# Mutating a minibinder against a diguanylate cyclase

Target, a diguanylate cyclase from Alphaproteobacteria (possibly a single domain): MPAYGQAAIARTIGMKPKLGARIEEELVSGWNRAATQHVSLSLLVIEIDRFREYFTAYGKPATDATTGRVMQAIADALPRDGDLCLRMGRATFVIVLPDLPALMARATAKNITTAIRKAGLPHKDSHAGSITLSMGLAVGNPRGAYDKKFFEAAAEALKKAQRKGINRVESVDLRPAQEKKRKAA

Starting minibinder, 70 residues: SLKGVTKEQRADVKGFMERFIREQWAKGIYDDEEIIRRLLRIYPKIPDGHPDLKELQIEVLREALAEMNQ

Computed backbone of the complex, before any changes:
């Protein structure tokens, strides 16, 4: 199947603009490792809530410092020493978690939420008075070549968290549907 | 929480523990207590704020070890 249709699909469903080369490399690498080992893959896409309002209120130097602290707090909350927090644009972070059970991936999201709350980074235009995060979590059983729908699922879960009022995690487990399709084939 | 864990979720964790055990055996690590220590050392951040989940992980690892050693 030609790759041309995948790019068009991503734009149609409101995917964020192009992923950076580093993030795409890590997504493909995590996907291929999980597919080869026949294990699950979790993907966490995280966005700072009310980021535009923060930039307007505090200016660029404060925003850069605060996003650096947010990135460090996320990285410190990851379950394994080799797990990475990747930055996508100004306010979005991506975490690729191969071979981590869905319960542990959900616990990671809660640990990140707790770490950000404890950091207590002021945000005068936030409902919480401090920086909060919205997150989308996708879980899948990769097979074959990297499927961009996996990232799209995590990104859509993030949008759902934002629509529901921000400062929350939404998740989607793709494995039941993937298993049903494989049995039907 | 152990109360909120479905059978499917528990099976997912058990599959992970079986793979982890096989990885330790492949490295020449066969002592059950050492395998448990290695799990806790490798995943130290899972989940300090969730004692029920840590307890589940240890419980399921011990269960998998008992079954695989038979």
């Amino acid at each position: 199947m030609p790759a041309y249709g995948q790019a068009a699909i991503a734009r149609t469903i409101g995917m964020k603009p192009k992923l950076g080369a580093r993030i795409e490399e890590e997504l493909v690498s995590g996907w291929n490792r999980a597919a080869t080992q026949h294990v699950s893959l979790s993907l966490l896409v995280i966005e700072i809530d009310r980021f535009r309002e923060y930039f307007t209120a505090y200016g660029k130097p404060a925003t850069d410092a605060t996003t650096g602290r947010v990135m460090q707090a996320i990285a410190d909350a990851l379950p394994r020493d080799g797990d990475l927090c990747l930055r996508m644009g100004r306010a979005t972070f991506v975490i690729v978690l191969p071979d981590l059970p869905a319960l542990m991936a959900r616990a990671t999201a809660k640990n990140i939420t707790t770490a950000i709350r404890k950091a207590g980074l002021p945000h005068k235009d936030s409902h919480a008075g401090s920086i909060t995060l919205s997150m989308g979590l996708a879980v899948g059983n990769p097979r074959g070549a990297y499927d961009k729908k996996f990232f799209e699922a995590a990104a859509e879960a993030l949008k759902k968290a934002q629509r529901k009022g921000i400062n929350r995690v939404e998740s989607v487990d793709l494995r039941p549907a993937q298993e049903k399709k494989r049995k039907a084939a | 929480s152990l109360k909120g864990v479905t059978k499917e979720q528990r099976a997912d964790v058990k599959g992970f523990m079986e793979r982890f055990i096989r990885e330790q055996w492949a490295k020449g690590i066969y002592d059950d207590e050492e395998i448990i220590r290695r799990l806790l050392r490798i995943y130290p951040k899972i989940p300090d704020g969730h004692p029920d989940l840590k307890e589940l992980q240890i419980e399921v690892l011990r269960e998998a070890l008992a079954e695989m050693n038979q």

The target site has a hydrophobic center formed by P101, L103, M104 and A107. Around it lie the charged D99, R80, K110 and R175, the polar N111, and the backbone near D76.

From helix 1 of the starting binder, F16 rests on this center, while D12 and R19 form salt bridges with target R175 and D99, respectively. Helix 2 contributes Y43, K45, I46 and P47, a loop supplies H50, and helix 3 adds L53 and Q57.

All structures and outcomes here come from computation, not from measurement. Each candidate is built from, and compared with, the incumbent: the best design so far.

## Candidate 1: R to S at position 19, Q to K at position 57

Predicted affinity decreases with this pair, and the starting design stays. In the incumbent, R19 lies against target V39 and pairs with D99, while Q57 touches target M104. The candidate cannot be placed reliably, so its contacts are unknown. Serine cannot form the salt bridge and lysine may put charge beside methionine, so either could be responsible.

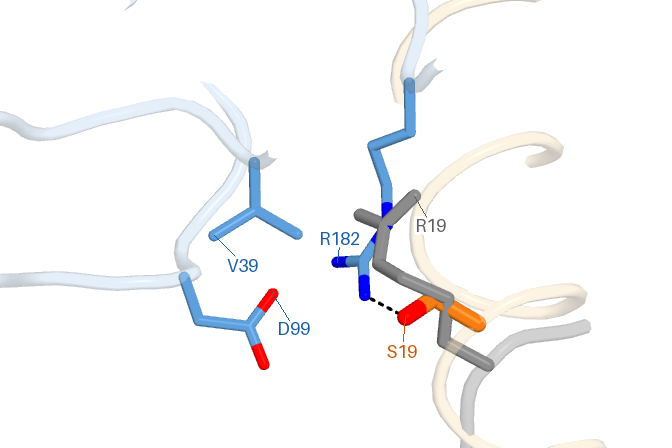
R to S at position 19, with the old side chain gray, the new one orange, and target V39, D99 and R182 blue. Dashes in these pictures mark polar contacts in a single prediction; the text counts only contacts that most of the models share.

## Candidate 2: D to E at position 12

Lengthening this acid is predicted to be beneficial, and E12 is carried forward. Like aspartate, it touches target P101, hydrogen-bonds to the A102 backbone and forms a salt bridge with R175. The partners are unchanged, but the extra methylene may let helix 1 reach them with better geometry.

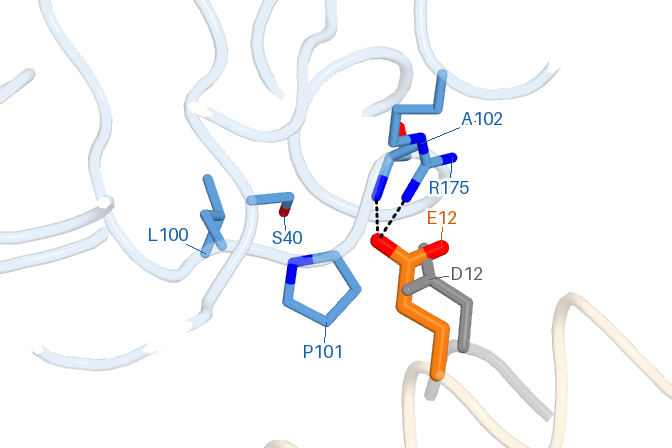
D to E at position 12, among target S40, P101, A102 and R175.

## Candidate 3: G to P at position 49

With proline here, predicted affinity is far lower, so glycine stays. Binder G49 sits in a loop without a stable target contact, and the candidate has no dependable bound arrangement. Proline's restricted backbone may distort the loop and displace neighbors that do touch the target.

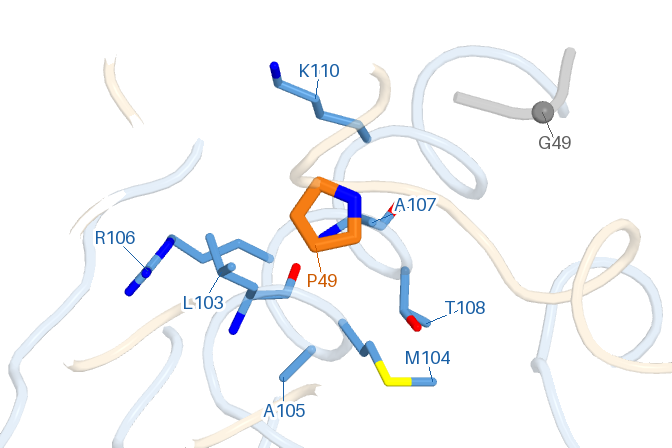
G to P at position 49, overlaid on the incumbent's pose near target L103, M104, A107 and K110.

## Candidate 4: P to N at position 47, L to K at position 56

This pair underperforms badly in silico and is dropped. Binder P47 rests against target N111, whereas N47 only grazes A107 and N111. On helix 3, K56 loses leucine's faint contact with target L103. Contacts gained by binder E12 and I46 evidently do not compensate, and neither mutation can be blamed alone.

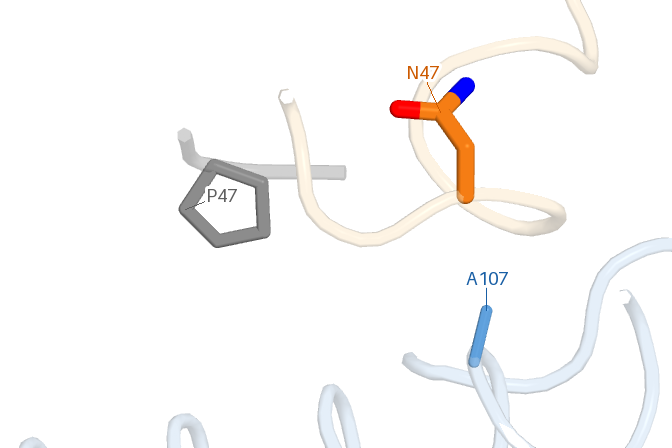
P to N at position 47 beside target A107, with the old binder overlaid on the new pose.

## Candidate 5: R to K at position 19

Swapping arginine for lysine is predicted to be deleterious, and R19 remains. Lysine keeps the salt bridge to target D99 but loses arginine's packing against V39 and D99, although binder L53 gains contact with target A107. Charge alone seems insufficient: the broad guanidinium group probably supplies useful surface too.

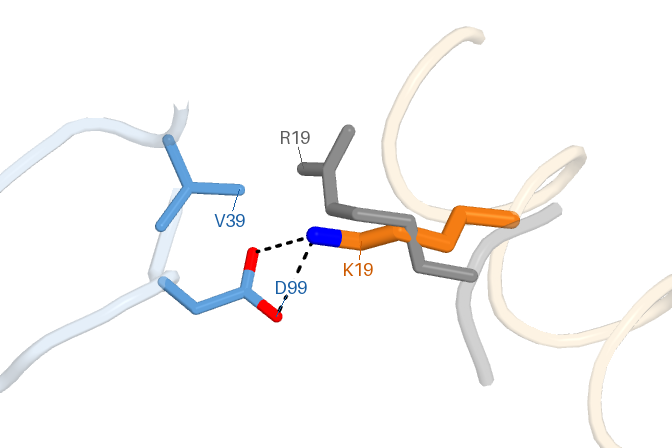
R to K at position 19, facing target V39 and D99.

## Candidate 6: I to K at position 42, P to K at position 44, Q to L at position 57, A to V at position 64

Predicted affinity increases, and all four mutations enter the incumbent. Binder I42 sits against target P79, whereas K42 only brushes P79 and R80. Positions 44 and 64 make no lasting contact before or after. L57 keeps glutamine's contact with target M104, plausibly with a better hydrophobic match.

Binder Y43, K45 and I46 also gain contacts with target L100, L78 and P79, respectively. Helix 2 may be better seated, but the credit belongs to the set.

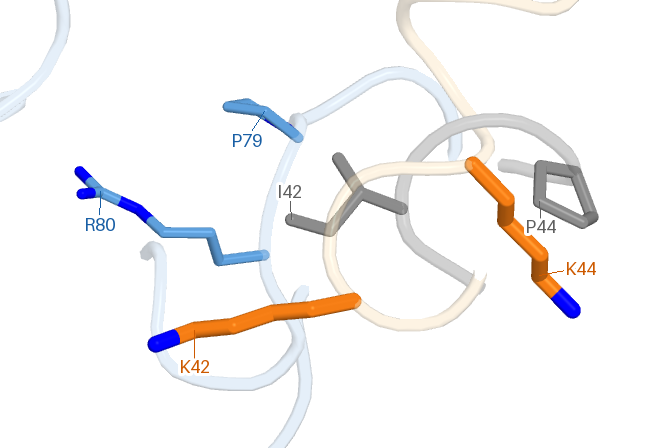
I to K at position 42 and P to K at position 44, near target P79 and R80.

## Candidate 7: W to R at position 25, L to F at position 56

The double mutant outperforms the incumbent in silico and replaces it. Position 25 on helix 1 stays off the target, and F56 skims target L103 much as leucine does. The contacts do not explain the gain.

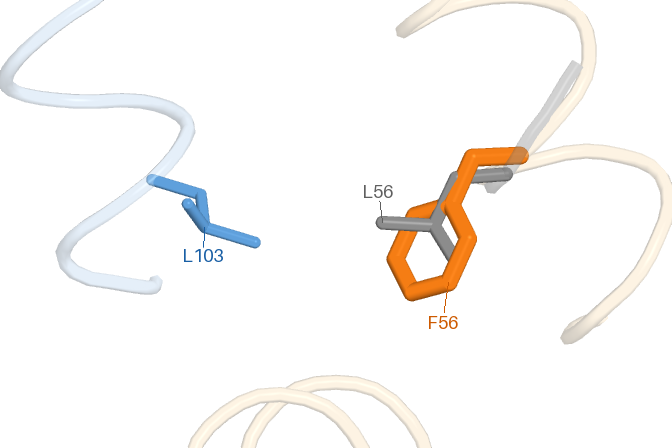
L to F at position 56, next to target L103.

## Candidate 8: L to A at position 57

Predicted affinity is lower with alanine, so L57 is retained. The short side chain no longer reaches target M104, and binder Y43 loses its contact with that methionine too. This suggests that bulk at position 57 supports a cluster of side chains around M104.

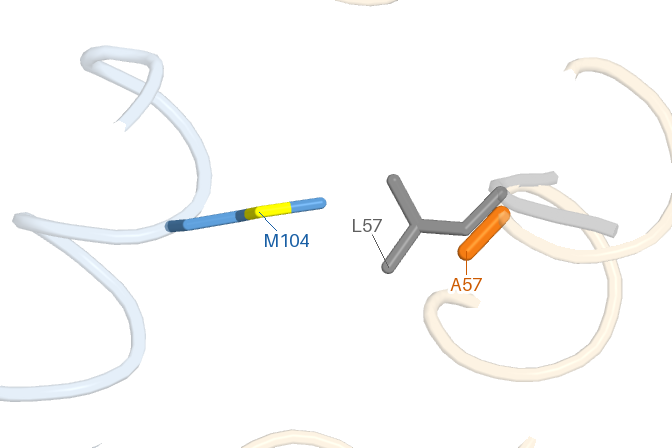
L to A at position 57, opposite target M104.

## Candidate 9: F to Y at position 16, K to Q at position 42, K to E at positions 44 and 45

Together these mutations are predicted to be strongly deleterious, and none is kept. Y16 adds target D99 and L100 to phenylalanine's contacts, and Q42 settles against target P79, which position 44 stops brushing. E45 loses lysine's hydrogen bonds to the target's D76 backbone and N111, along with its packing on L78. Binder Y43 and I46 also lose contacts.

A carboxylate cannot replace lysine as a donor to a backbone carbonyl, which makes position 45 a plausible, though unisolated, cause.

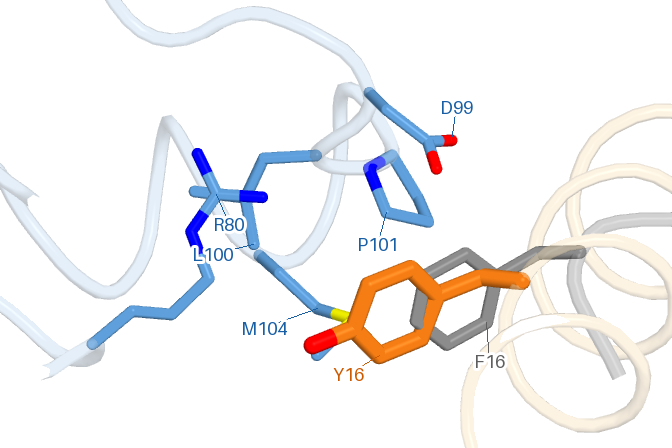
F to Y at position 16, with target R80, D99, L100, P101 and M104.

## Candidate 10: A to E at position 26

Glutamate here is predicted to be neutral, and the incumbent keeps A26. Neither residue engages the target, so this part of helix 1 appears to tolerate a charge without profiting from it.

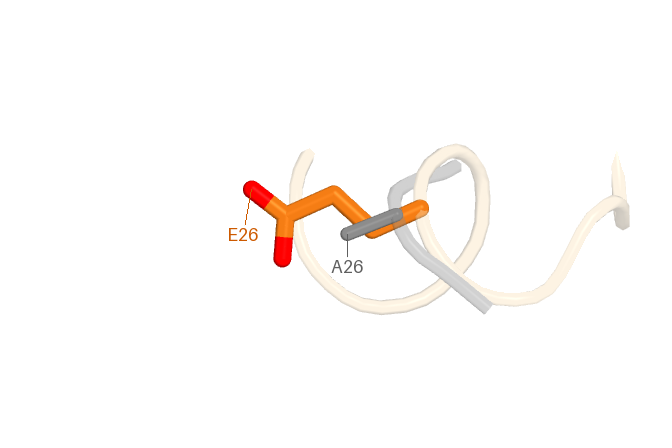
A to E at position 26, with no target residue near enough to draw.

## Candidate 11: Q to V at position 9, K to V at position 45, I to L at position 46, F to M at position 56

This combination underperforms in silico and is set aside. V9 and M56 meet target L103 much as their predecessors do. V45 touches target P79 but gives up lysine's hydrogen bonds. Binder I46 fits against target P79, M104 and A107, whereas L46 merely grazes M104. The helix 2 losses are the likeliest explanation, though the mutations are not separated.

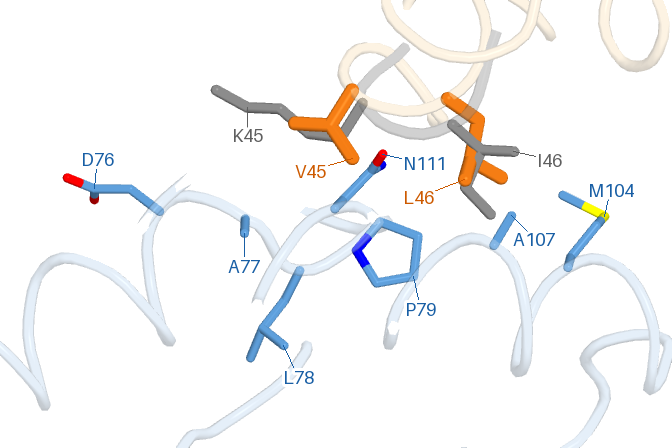
K to V at position 45 and I to L at position 46, amid target D76, L78, P79, M104, A107 and N111.

## Candidate 12: Q to M at position 9, E to I at position 12, F to L at position 16, K to E at position 42

Predicted affinity decreases sharply, leaving the incumbent in place. No trustworthy complex emerges, so only the old contacts offer clues. Isoleucine cannot reproduce E12's salt bridge to target R175, and leucine offers P101 and M104 less surface than binder F16 does. The mutations at position 9, beside target L103, and position 42, near target P79 and R80, may also contribute.

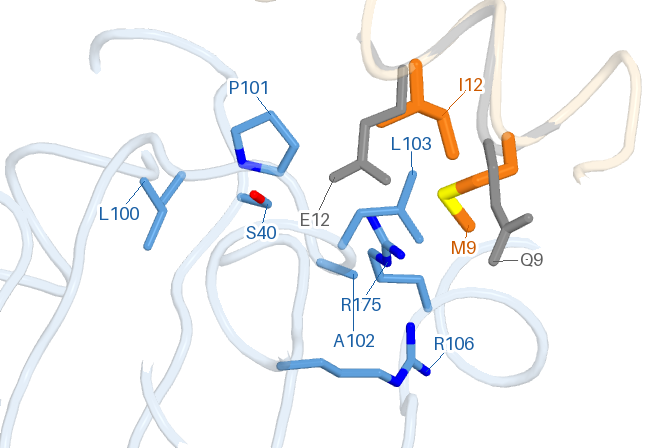
Q to M at position 9 and E to I at position 12, overlaid on the incumbent's pose by target P101, A102, L103 and R175.

## Candidate 13: R to K at position 41, K to I at position 42

Predicted affinity is lower for this pair, which is not adopted. Position 41 has no persistent target contact either way. I42 packs more closely than lysine against target P79 and R80, but binder K45 loses its contact with target L78. Closer packing at one position need not improve the whole interface.

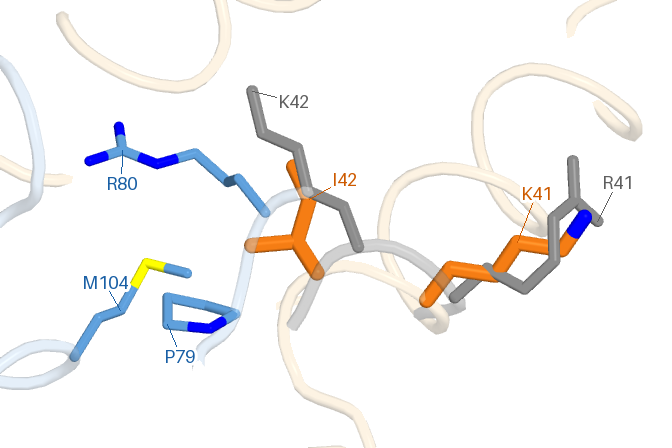
R to K at position 41 and K to I at position 42 near target P79, R80 and M104, with the old binder overlaid on the new pose.

## Candidate 14: P to V at position 47

With valine, predicted affinity is higher, and this candidate becomes the incumbent. In this background neither residue contacts the target steadily, so the effect is probably indirect, perhaps through a freer helix 2 backbone.

Binder K45 trades packing on target L78 for a hydrogen bond to its backbone. Binder L2 reaches target L103 and E12 hydrogen-bonds to target S40, while Y43 releases target L100. The S40 bond also appears in candidates 4 and 9, so it does not guarantee a gain.

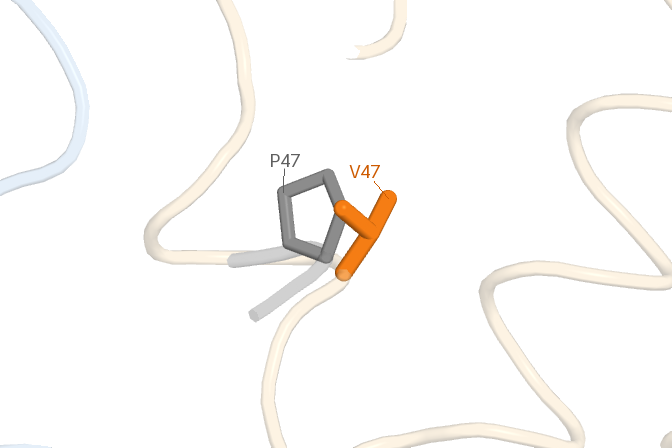
P to V at position 47, with no target residue within drawing range.

## Candidate 15: Y to L at position 43

The leucine variant underperforms in silico, so Y43 stays. Tyrosine spans target R80 and M104, while leucine reaches only M104. Binder K45 also loses its bond to target L78, and I46 and H50 slip off target A107. The aromatic side chain may help position this whole stretch of the binder.

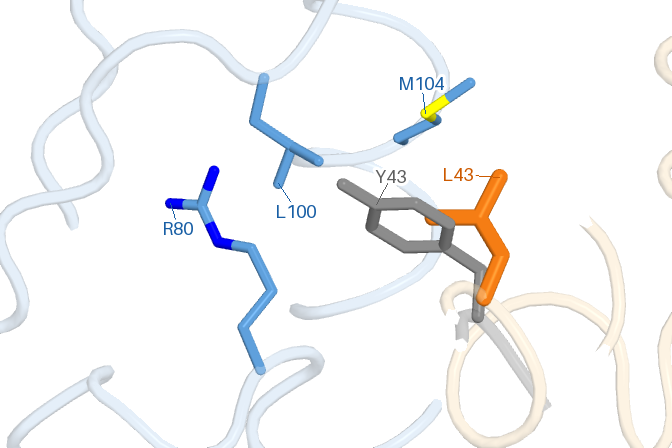
Y to L at position 43, alongside target R80, L100 and M104.

## Candidate 16: H to F at position 50

Predicted affinity is essentially unchanged with phenylalanine, and H50 is kept. Both rings lie against target A107 and K110, and F50 replaces the hydrogen bond to N111 with packing. Although binder I46 and F56 lose contact with target A107 and L103, respectively, this loop position seems to accept either ring.

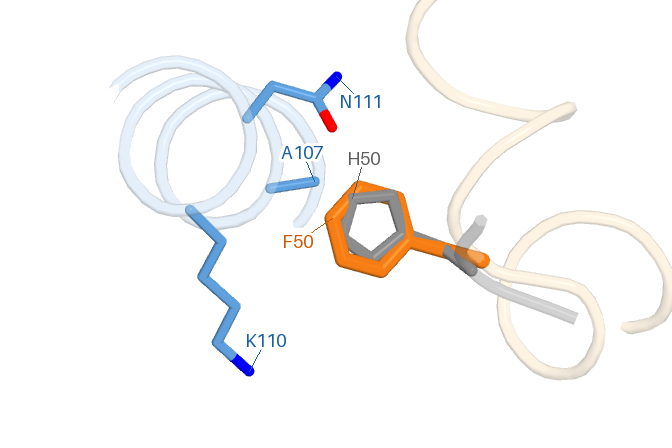
H to F at position 50, against target A107, K110 and N111.

## Candidate 17: R to V at position 19, H to Y at position 50

These two mutations are predicted to be deleterious together, and the incumbent stands. V19 loses both target V39 and the salt bridge to D99. Y50 preserves histidine's contacts, including the hydrogen bond to target N111, while packing shifts elsewhere. Candidates 5 and 16 point toward position 19 as the cause, although tyrosine is not tested alone.

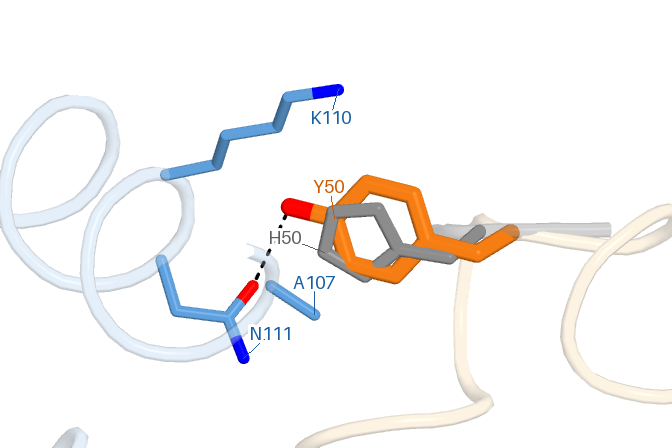
H to Y at position 50, near target A107, K110 and N111.

## The resulting design

The best design overall is candidate 14: SLKGVTKEQRAEVKGFMERFIREQRAKGIYDDEEIIRRLLRKYKKIVDGHPDLKEFLIEVLREVLAEMNQ

It carries E12, R25, K42, K44, V47, F56, L57 and V64 as mutations from the start. Its predicted affinity is far higher than the starting design's, and its interface is modelled with confidence.

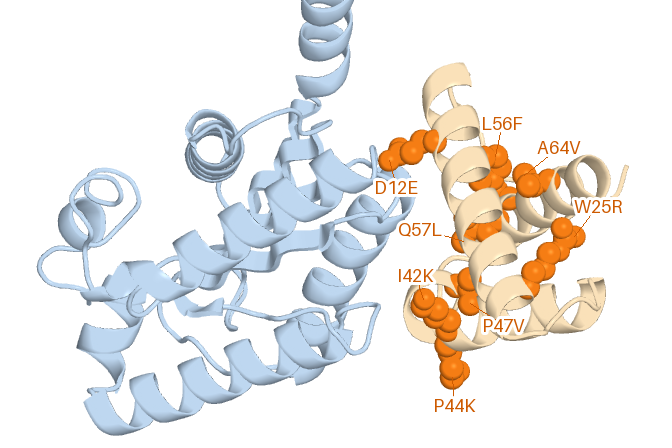
The whole final complex, with the target pale blue, the binder pale orange and side chains that differ from the start as orange spheres.

## What this target wants from a binder

On helix 1, the predictions favor two long, charged side chains: glutamate over aspartate at position 12, facing target R175, and arginine over lysine at position 19, facing target D99 and V39. Between them, F16 covers target P101 and M104, though its replacements are tested only in combinations.

Around target M104, they favor substantial packing from an aromatic Y43, a branched I46 and a leucine at position 57. Binder K45 adds hydrogen bonds to the target backbone at D76 and L78. The evidence for K45 and I46 also comes from combined mutations. Valine is preferred to proline at position 47, and position 50 accepts histidine or phenylalanine.

The predictions argue against shortening positions 19, 43 or 57, placing proline at position 49, and combinations that remove the polar groups of E12 or K45.